Interviewer: What surface of the target does this nanobody cover?

Designer: Mostly a helical face of a nitrite reductase sequence from Bdellovibrionales, along with neighbouring loops and a strand near the N-terminus. The structures and binding effects here are all computed predictions, not measurements.

Interviewer: The target sequence is: MSMIFEAQIAGRDEIRLEKDADGQFHLSGVGGPDLLQHLKSLREQLGQPIEQWTVPEGAGLADMLVREVILKAQGKWAFPFCESELCHCRGIPTAVVDSAVLTGAHDPRIVSEQTSASTACGTCRPDVEAIIKYRKGE

The starting nanobody is: QVQLVESGGGLVQAGGSLRLSCAASGSISGALVLGWYRQAPGKQRELVAAIINGTELYYADSVKGRFTLSRDNAKNTVYLQMNSLKPEDTAVYYCNVFLDGGYWGQGTQVTVSS

This is the structural model for those sequences.
Amino acid sequence: MSMIFEAQIAGRDEIRLEKDADGQFHLSGVGGPDLLQHLKSLREQLGQPIEQWTVPEGAGLADMLVREVILKAQGKWAFPFCESELCHCRGIPTAVVDSAVLTGAHDPRIVSEQTSASTACGTCRPDVEAIIKYRKGE
Amino acid sequence: QVQLVESGGGLVQAGGSLRLSCAASGSISGALVLGWYRQAPGKQRELVAAIINGTELYYADSVKGRFTLSRDNAKNTVYLQMNSLKPEDTAVYYCNVFLDGGYWGQGTQVTVSS
């Protein structure tokens, strides 16, 4: 059976890895120049075992999406917060916080200014910090 | 890089409707978040509604069933249709877009009288 691994911003940057029944990976994607450059690099690695693929270390949007899809395909994707609502005091969805991080909010104070997360009780601040570090590949 | 201008606020009686518009100076296609926040006097800003990753809709519990978020990519505009308005909806409403960075408008006042 084939397995599909995806990371995407719908209608903008989309990357898909499919592992077919023979264990071979097929790569597809659409996006801007940074993503396209990553796709070229990944295509050169498709013949190697997945564990040997280079995981991007940068903190740009394309780096984060490619890192996500590779880690998913390796079985190593472990996003540090699993609930849909990260900030219960302000009702801020985890996805809104993650979107701020993906667009460059790499300081928990900036995330709070942009999303209102952790501006009341502050109990979710360690989770915001964990998301930032995870997305940056730290 | 992207400027956001809200419009459509004003004074309305309880039970009434308003439609807020947020015009962007550039394309909003591919935005990670398109949304509206509001801030009432003496309160912190709260998320009202958002389109997340192009397709996922979020509404605060206080506005579900009354507010409808929509977009027009050809006009680079985000809309918030607000029906059955209540005095507690009184606030400055801010448009928010996460695209290649986070962008905010200057806000539009909505006042709902009883």

Numbering is sequential along each chain, with no antibody scheme. Each trial makes one swap in the parent sequence, the best design so far. What does L99N do, in CDR3?

Designer: The binder's Leu99 hydrogen-bonds through its backbone to target Arg12. With asparagine, computed binding goes down sharply, and no reliable pose emerges. Asparagine has the same backbone, so the side chain probably matters too, and a small polar one may cover this spot poorly.

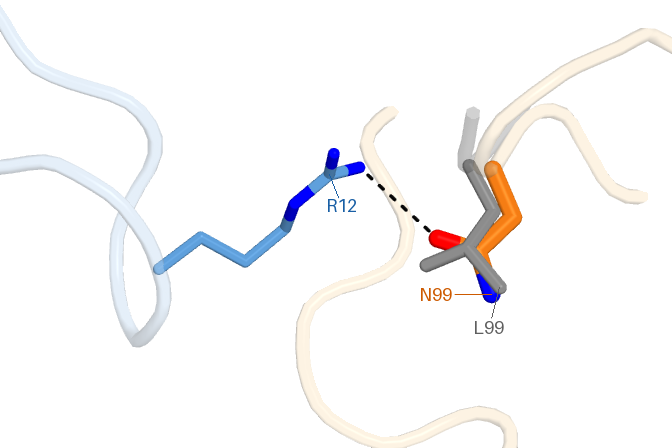
L99N beside target Arg12, with the old side chain gray, the new one orange and target residues blue. The close-ups each come from a single predicted structure, whose polar contacts are dashed; some don't hold up in repeat predictions, and the text doesn't count them.

Interviewer: And V33K, in CDR1?

Designer: The binder's Val33 only grazes target Ser99. Lysine ranks far worse, leaving the pose uncertain. There may be no room for a long, charged side chain against this helix.

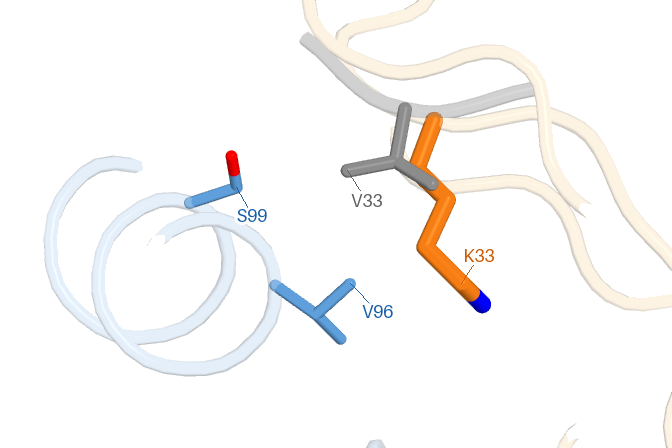
V33K with target Val96 and Ser99.

Interviewer: What about G30T, in the same loop?

Designer: The backbone of binder Gly30 hydrogen-bonds to target Arg12. Threonine is predicted to destabilize the complex and gives no dependable pose. Perhaps that bond needs a backbone shape that glycine adopts more easily.

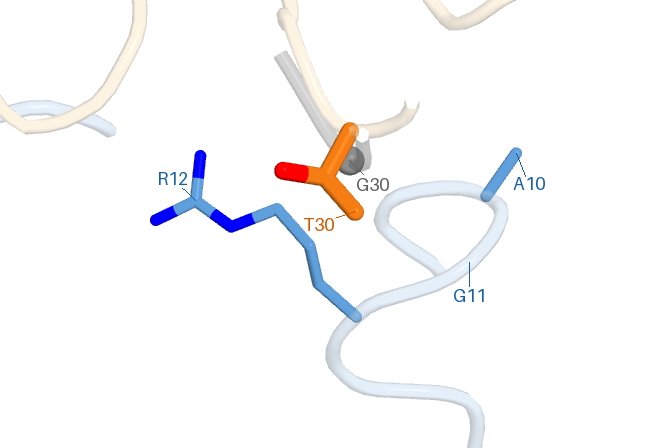
G30T near target Ala10, Gly11 and Arg12.

Interviewer: How does N96R fare, at the base of CDR3?

Designer: The binder's Asn96 brushes target Gln114. Arginine ranks worse, with no trustworthy placement. I suspect it is too long for the space.

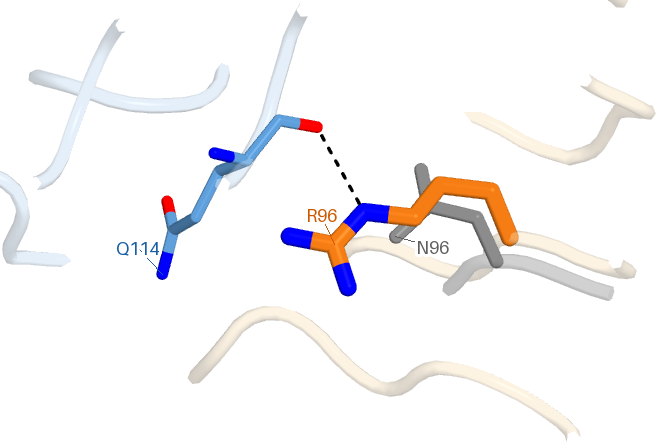
N96R beside target Gln114.

Interviewer: What happens with N53T, in CDR2?

Designer: The binder's Asn53 hydrogen-bonds to the backbone of target Gln8 and Ala10. Computed binding goes down with threonine, and the pose is unresolved. Its shorter reach may leave those backbone groups without a partner.

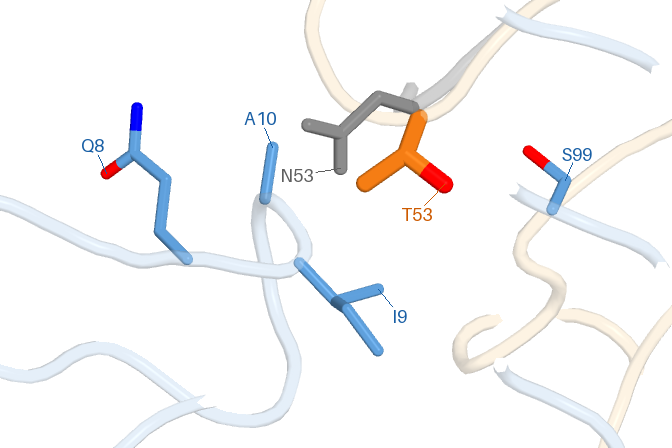
N53T laid onto the earlier pose, with target Gln8, Ile9, Ala10 and Ser99.

Interviewer: And F98L, in CDR3?

Designer: The binder's Phe98 rests against target Ser99, Ala100, Gln114 and Thr115. Leucine ranks worse and yields no firm pose. In this parent sequence, the ring's broad contact may help hold the nanobody in place.

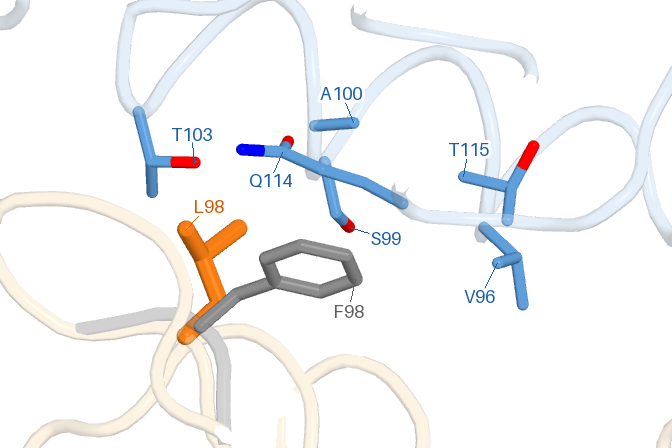
F98L laid onto the earlier pose, with target Ser99, Ala100, Gln114 and Thr115.

Interviewer: What does L32I do, in CDR1?

Designer: The binder's Leu32 nestles among target Ile9, Ser99, Leu102 and Thr103. Isoleucine is predicted to destabilize the complex, and its placement is unclear. The two are equally large and greasy, so branching closer to the backbone probably spoils the fit.

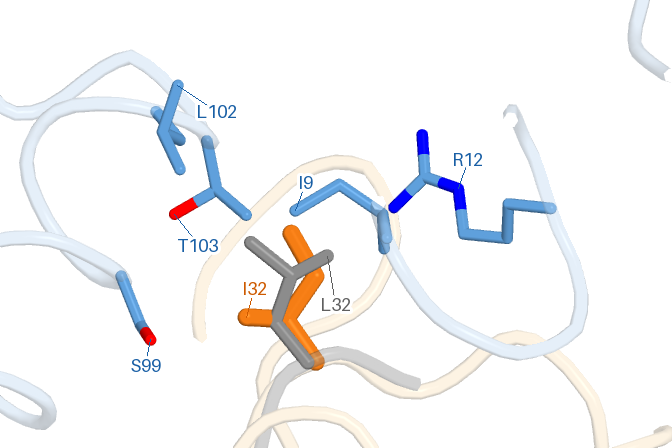
L32I among target Ile9, Ser99, Leu102 and Thr103.

Interviewer: How about F98M?

Designer: This replaces the binder's ring against target Ser99, Ala100, Gln114 and Thr115. Computed binding goes down, without a settled pose. A flexible methionine apparently cannot stand in for the ring in this setting.

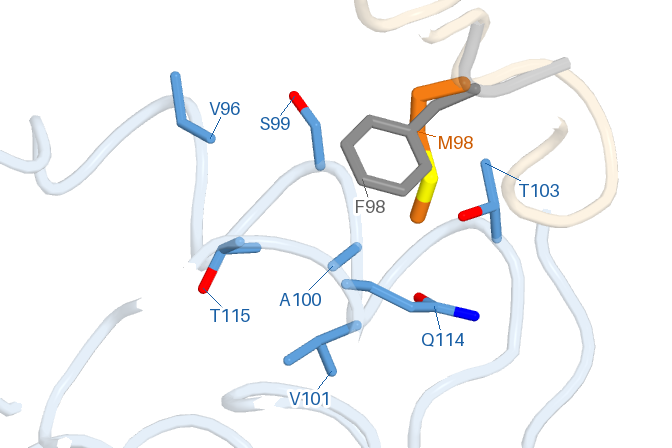
F98M laid onto the earlier pose, with target Ser99, Ala100, Gln114 and Thr115.

Interviewer: And L99Y?

Designer: The binder's Leu99 offers its backbone hydrogen bond to target Arg12. Tyrosine ranks better and joins the parent sequence. It keeps that bond and also lies against Arg12. Aromatic rings pair well with arginine, and this may provide cover that leucine gives less well and asparagine lacks.

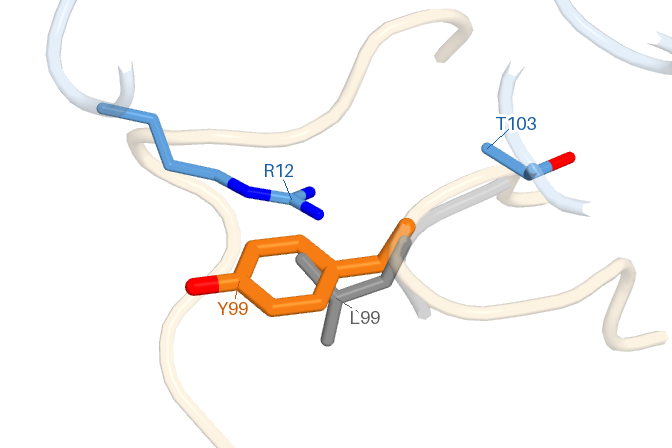
L99Y with target Arg12 and Thr103.

Interviewer: With Tyr99 in the binder, what does F98I do?

Designer: The binder's Phe98 still spans target Ser99, Ala100, Gln114 and Thr115. Isoleucine ranks far worse, with no credible pose. Losing the ring while adding a branch beside the backbone may be hard to accommodate.

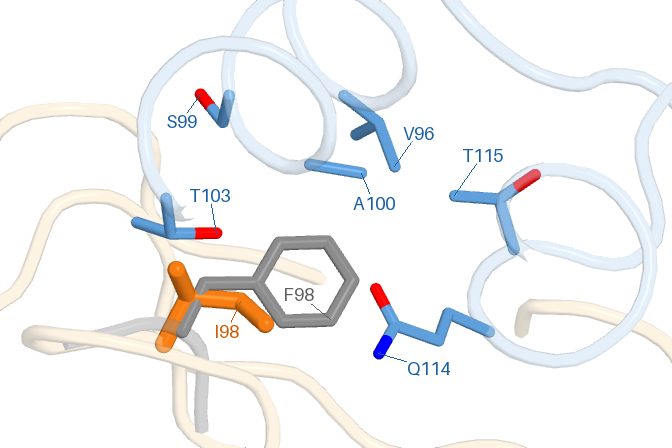
F98I laid onto the earlier pose, with target Ser99, Ala100, Gln114 and Thr115.

Interviewer: What about N53R?

Designer: The binder's Asn53 bonds to the target backbone at Gln8 and Ala10. With arginine, computed binding goes up, and the swap is kept. Arg53 leans on target Ile9, makes a backbone-to-backbone hydrogen bond with Ala10 and forms a salt bridge with Asp98. Binder Leu32 also gains contact with target Arg12. The salt bridge, which neither asparagine nor threonine can make, probably helps outweigh repulsion from nearby target Arg135.

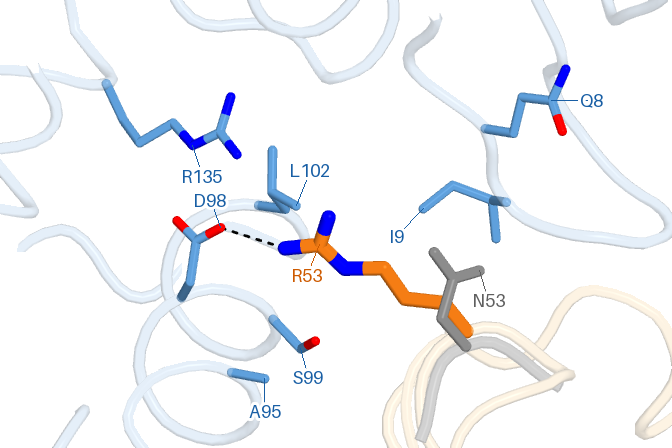
N53R with target Ile9, Asp98 and Arg135.

Interviewer: How does Y58H fare, in CDR2?

Designer: The binder's Tyr58 sits on target Pro93 and hydrogen-bonds to the backbone of Gly91. Histidine ranks about the same, so tyrosine stays. The proline contact survives, the hydrogen bond goes, and binder Leu47 picks up target Ile92. Either that bond contributes little or the new contact offsets its loss.

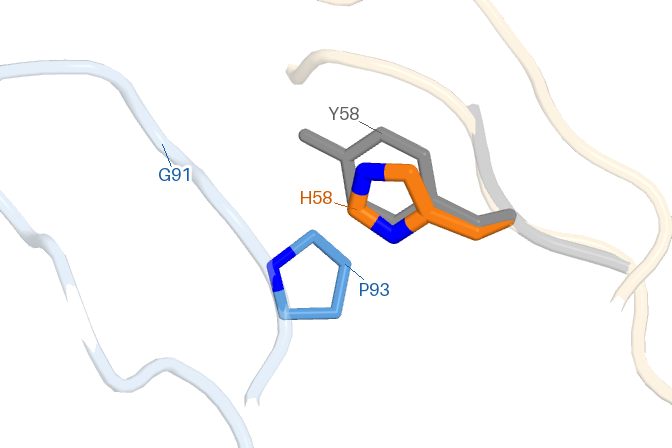
Y58H beside target Gly91 and Pro93.

Interviewer: And F98L, now that the binder carries Tyr99 and Arg53?

Designer: The outgoing Phe98 contacts target Ser99, Ala100, Gln114 and Thr115. This time leucine is predicted to stabilize the complex greatly, and it enters the parent sequence. Leu98 touches just Ala100 and Gln114, but other binder residues engage. Val33 meets target Val96, while Asn96 and Trp104 hydrogen-bond to the backbone of target Gln114 and Glu113, respectively.

The same swap ranks worse in the starting design, so context matters. Perhaps once the other swaps secure the pose, a smaller side chain lets the surfaces settle closer. I cannot tell whether that takes Tyr99, Arg53 or both.

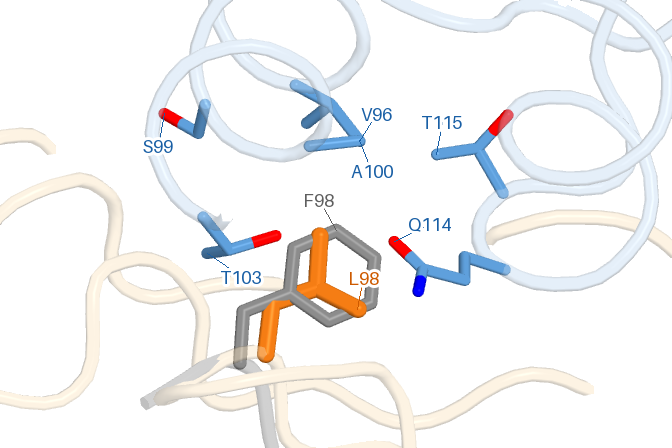
F98L with target Val96, Ala100, Gln114 and Thr115.

Interviewer: What does G101A do, in CDR3?

Designer: The binder's Gly101 lightly touches target Thr103 and Gln114. Computed binding is essentially unchanged, and glycine remains. Alanine makes the same faint contacts, while binder Leu32 loses its contact with target Arg12. The methyl group seems tolerated but adds nothing useful.

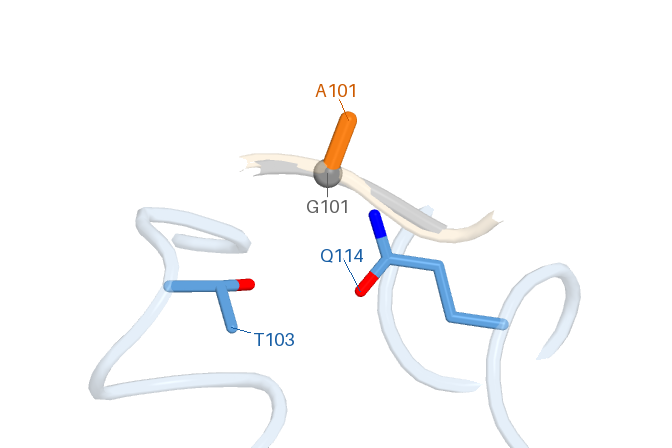
G101A near target Thr103 and Gln114.

Interviewer: And S29R, in CDR1?

Designer: The binder's Ser29 skims target Gly11. Arginine ranks level with the parent sequence and is not adopted. It lies against Gly11 but finds no charged partner, which may be why it makes little difference.

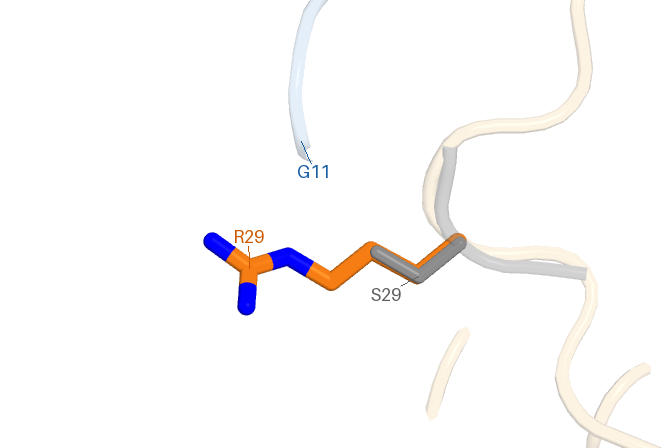
S29R beside target Gly11.

Interviewer: What happens with G102R, in CDR3?

Designer: The binder's Gly102 makes only glancing contact with target Gln114. Arginine is predicted to destabilize the complex severely. It does touch Gln114 and hydrogen-bond to the backbone of target Glu113. However, binder Asn96 and Trp104 lose their bonds to the target backbone, and binder Leu98 loses Gln114. The bulky newcomer appears to displace better contacts than it makes.

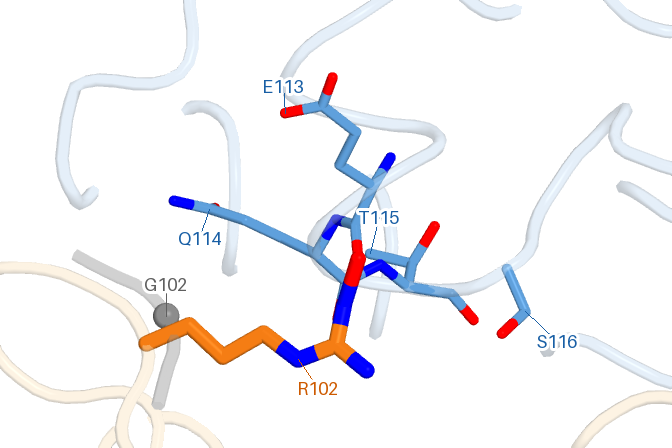
G102R with target Glu113, Gln114, Thr115 and Ser116.

Interviewer: How about R53F?

Designer: In the current parent sequence, binder Arg53 contacts target Ile9, hydrogen-bonds to Ala10 and Ser99, and pairs with Asp98, close to Arg135. With phenylalanine, computed binding goes down steeply, and no reliable pose remains. The ring removes the repulsion but offers neither a salt bridge nor side-chain hydrogen bonds, which suggests that polar reach matters more than bulk here.

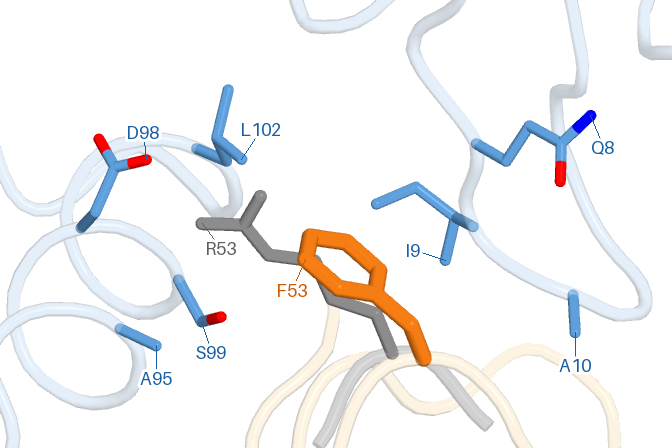
R53F laid onto the earlier pose, with target Ile9, Ala10, Asp98 and Ser99.

Interviewer: Which design comes out best overall?

Designer: The one carrying L99Y, N53R and F98L. It ranks far better than the start, and its interface is predicted with confidence.

Its sequence is: QVQLVESGGGLVQAGGSLRLSCAASGSISGALVLGWYRQAPGKQRELVAAIIRGTELYYADSVKGRFTLSRDNAKNTVYLQMNSLKPEDTAVYYCNVLYDGGYWGQGTQVTVSS

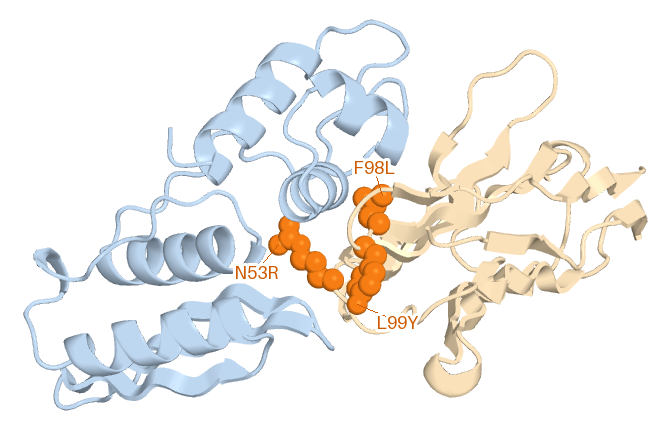
The whole final complex, with the target pale blue, the binder pale orange and the side chains that differ from the start as orange spheres.

Interviewer: So what does this target want from a binder?

Designer: The predictions favor an aromatic ring at binder position 99 against target Arg12, and a long, positive side chain at 53 reaching target Asp98. With both present, they favor leucine at 98, alongside hydrogen bonds from binder Asn96 and Trp104 to the target backbone. They also favor keeping binder Leu32 in its largely nonpolar niche, and glycine at 30 and 102.

Binder Tyr37, Gln44, Leu47 and Ile52 contact target Thr115, Arg90, Pro93 and Val96, respectively, though no trial tests them. Binder positions 29, 58 and 101 tolerate the swaps tried.

The predictions argue against long, positive side chains at binder positions 33, 96 and 102, threonine at 30, isoleucine at 32 or 98, threonine or phenylalanine at 53, and asparagine at 99. As position 98 shows, though, a swap's predicted effect can reverse when the rest of the interface changes.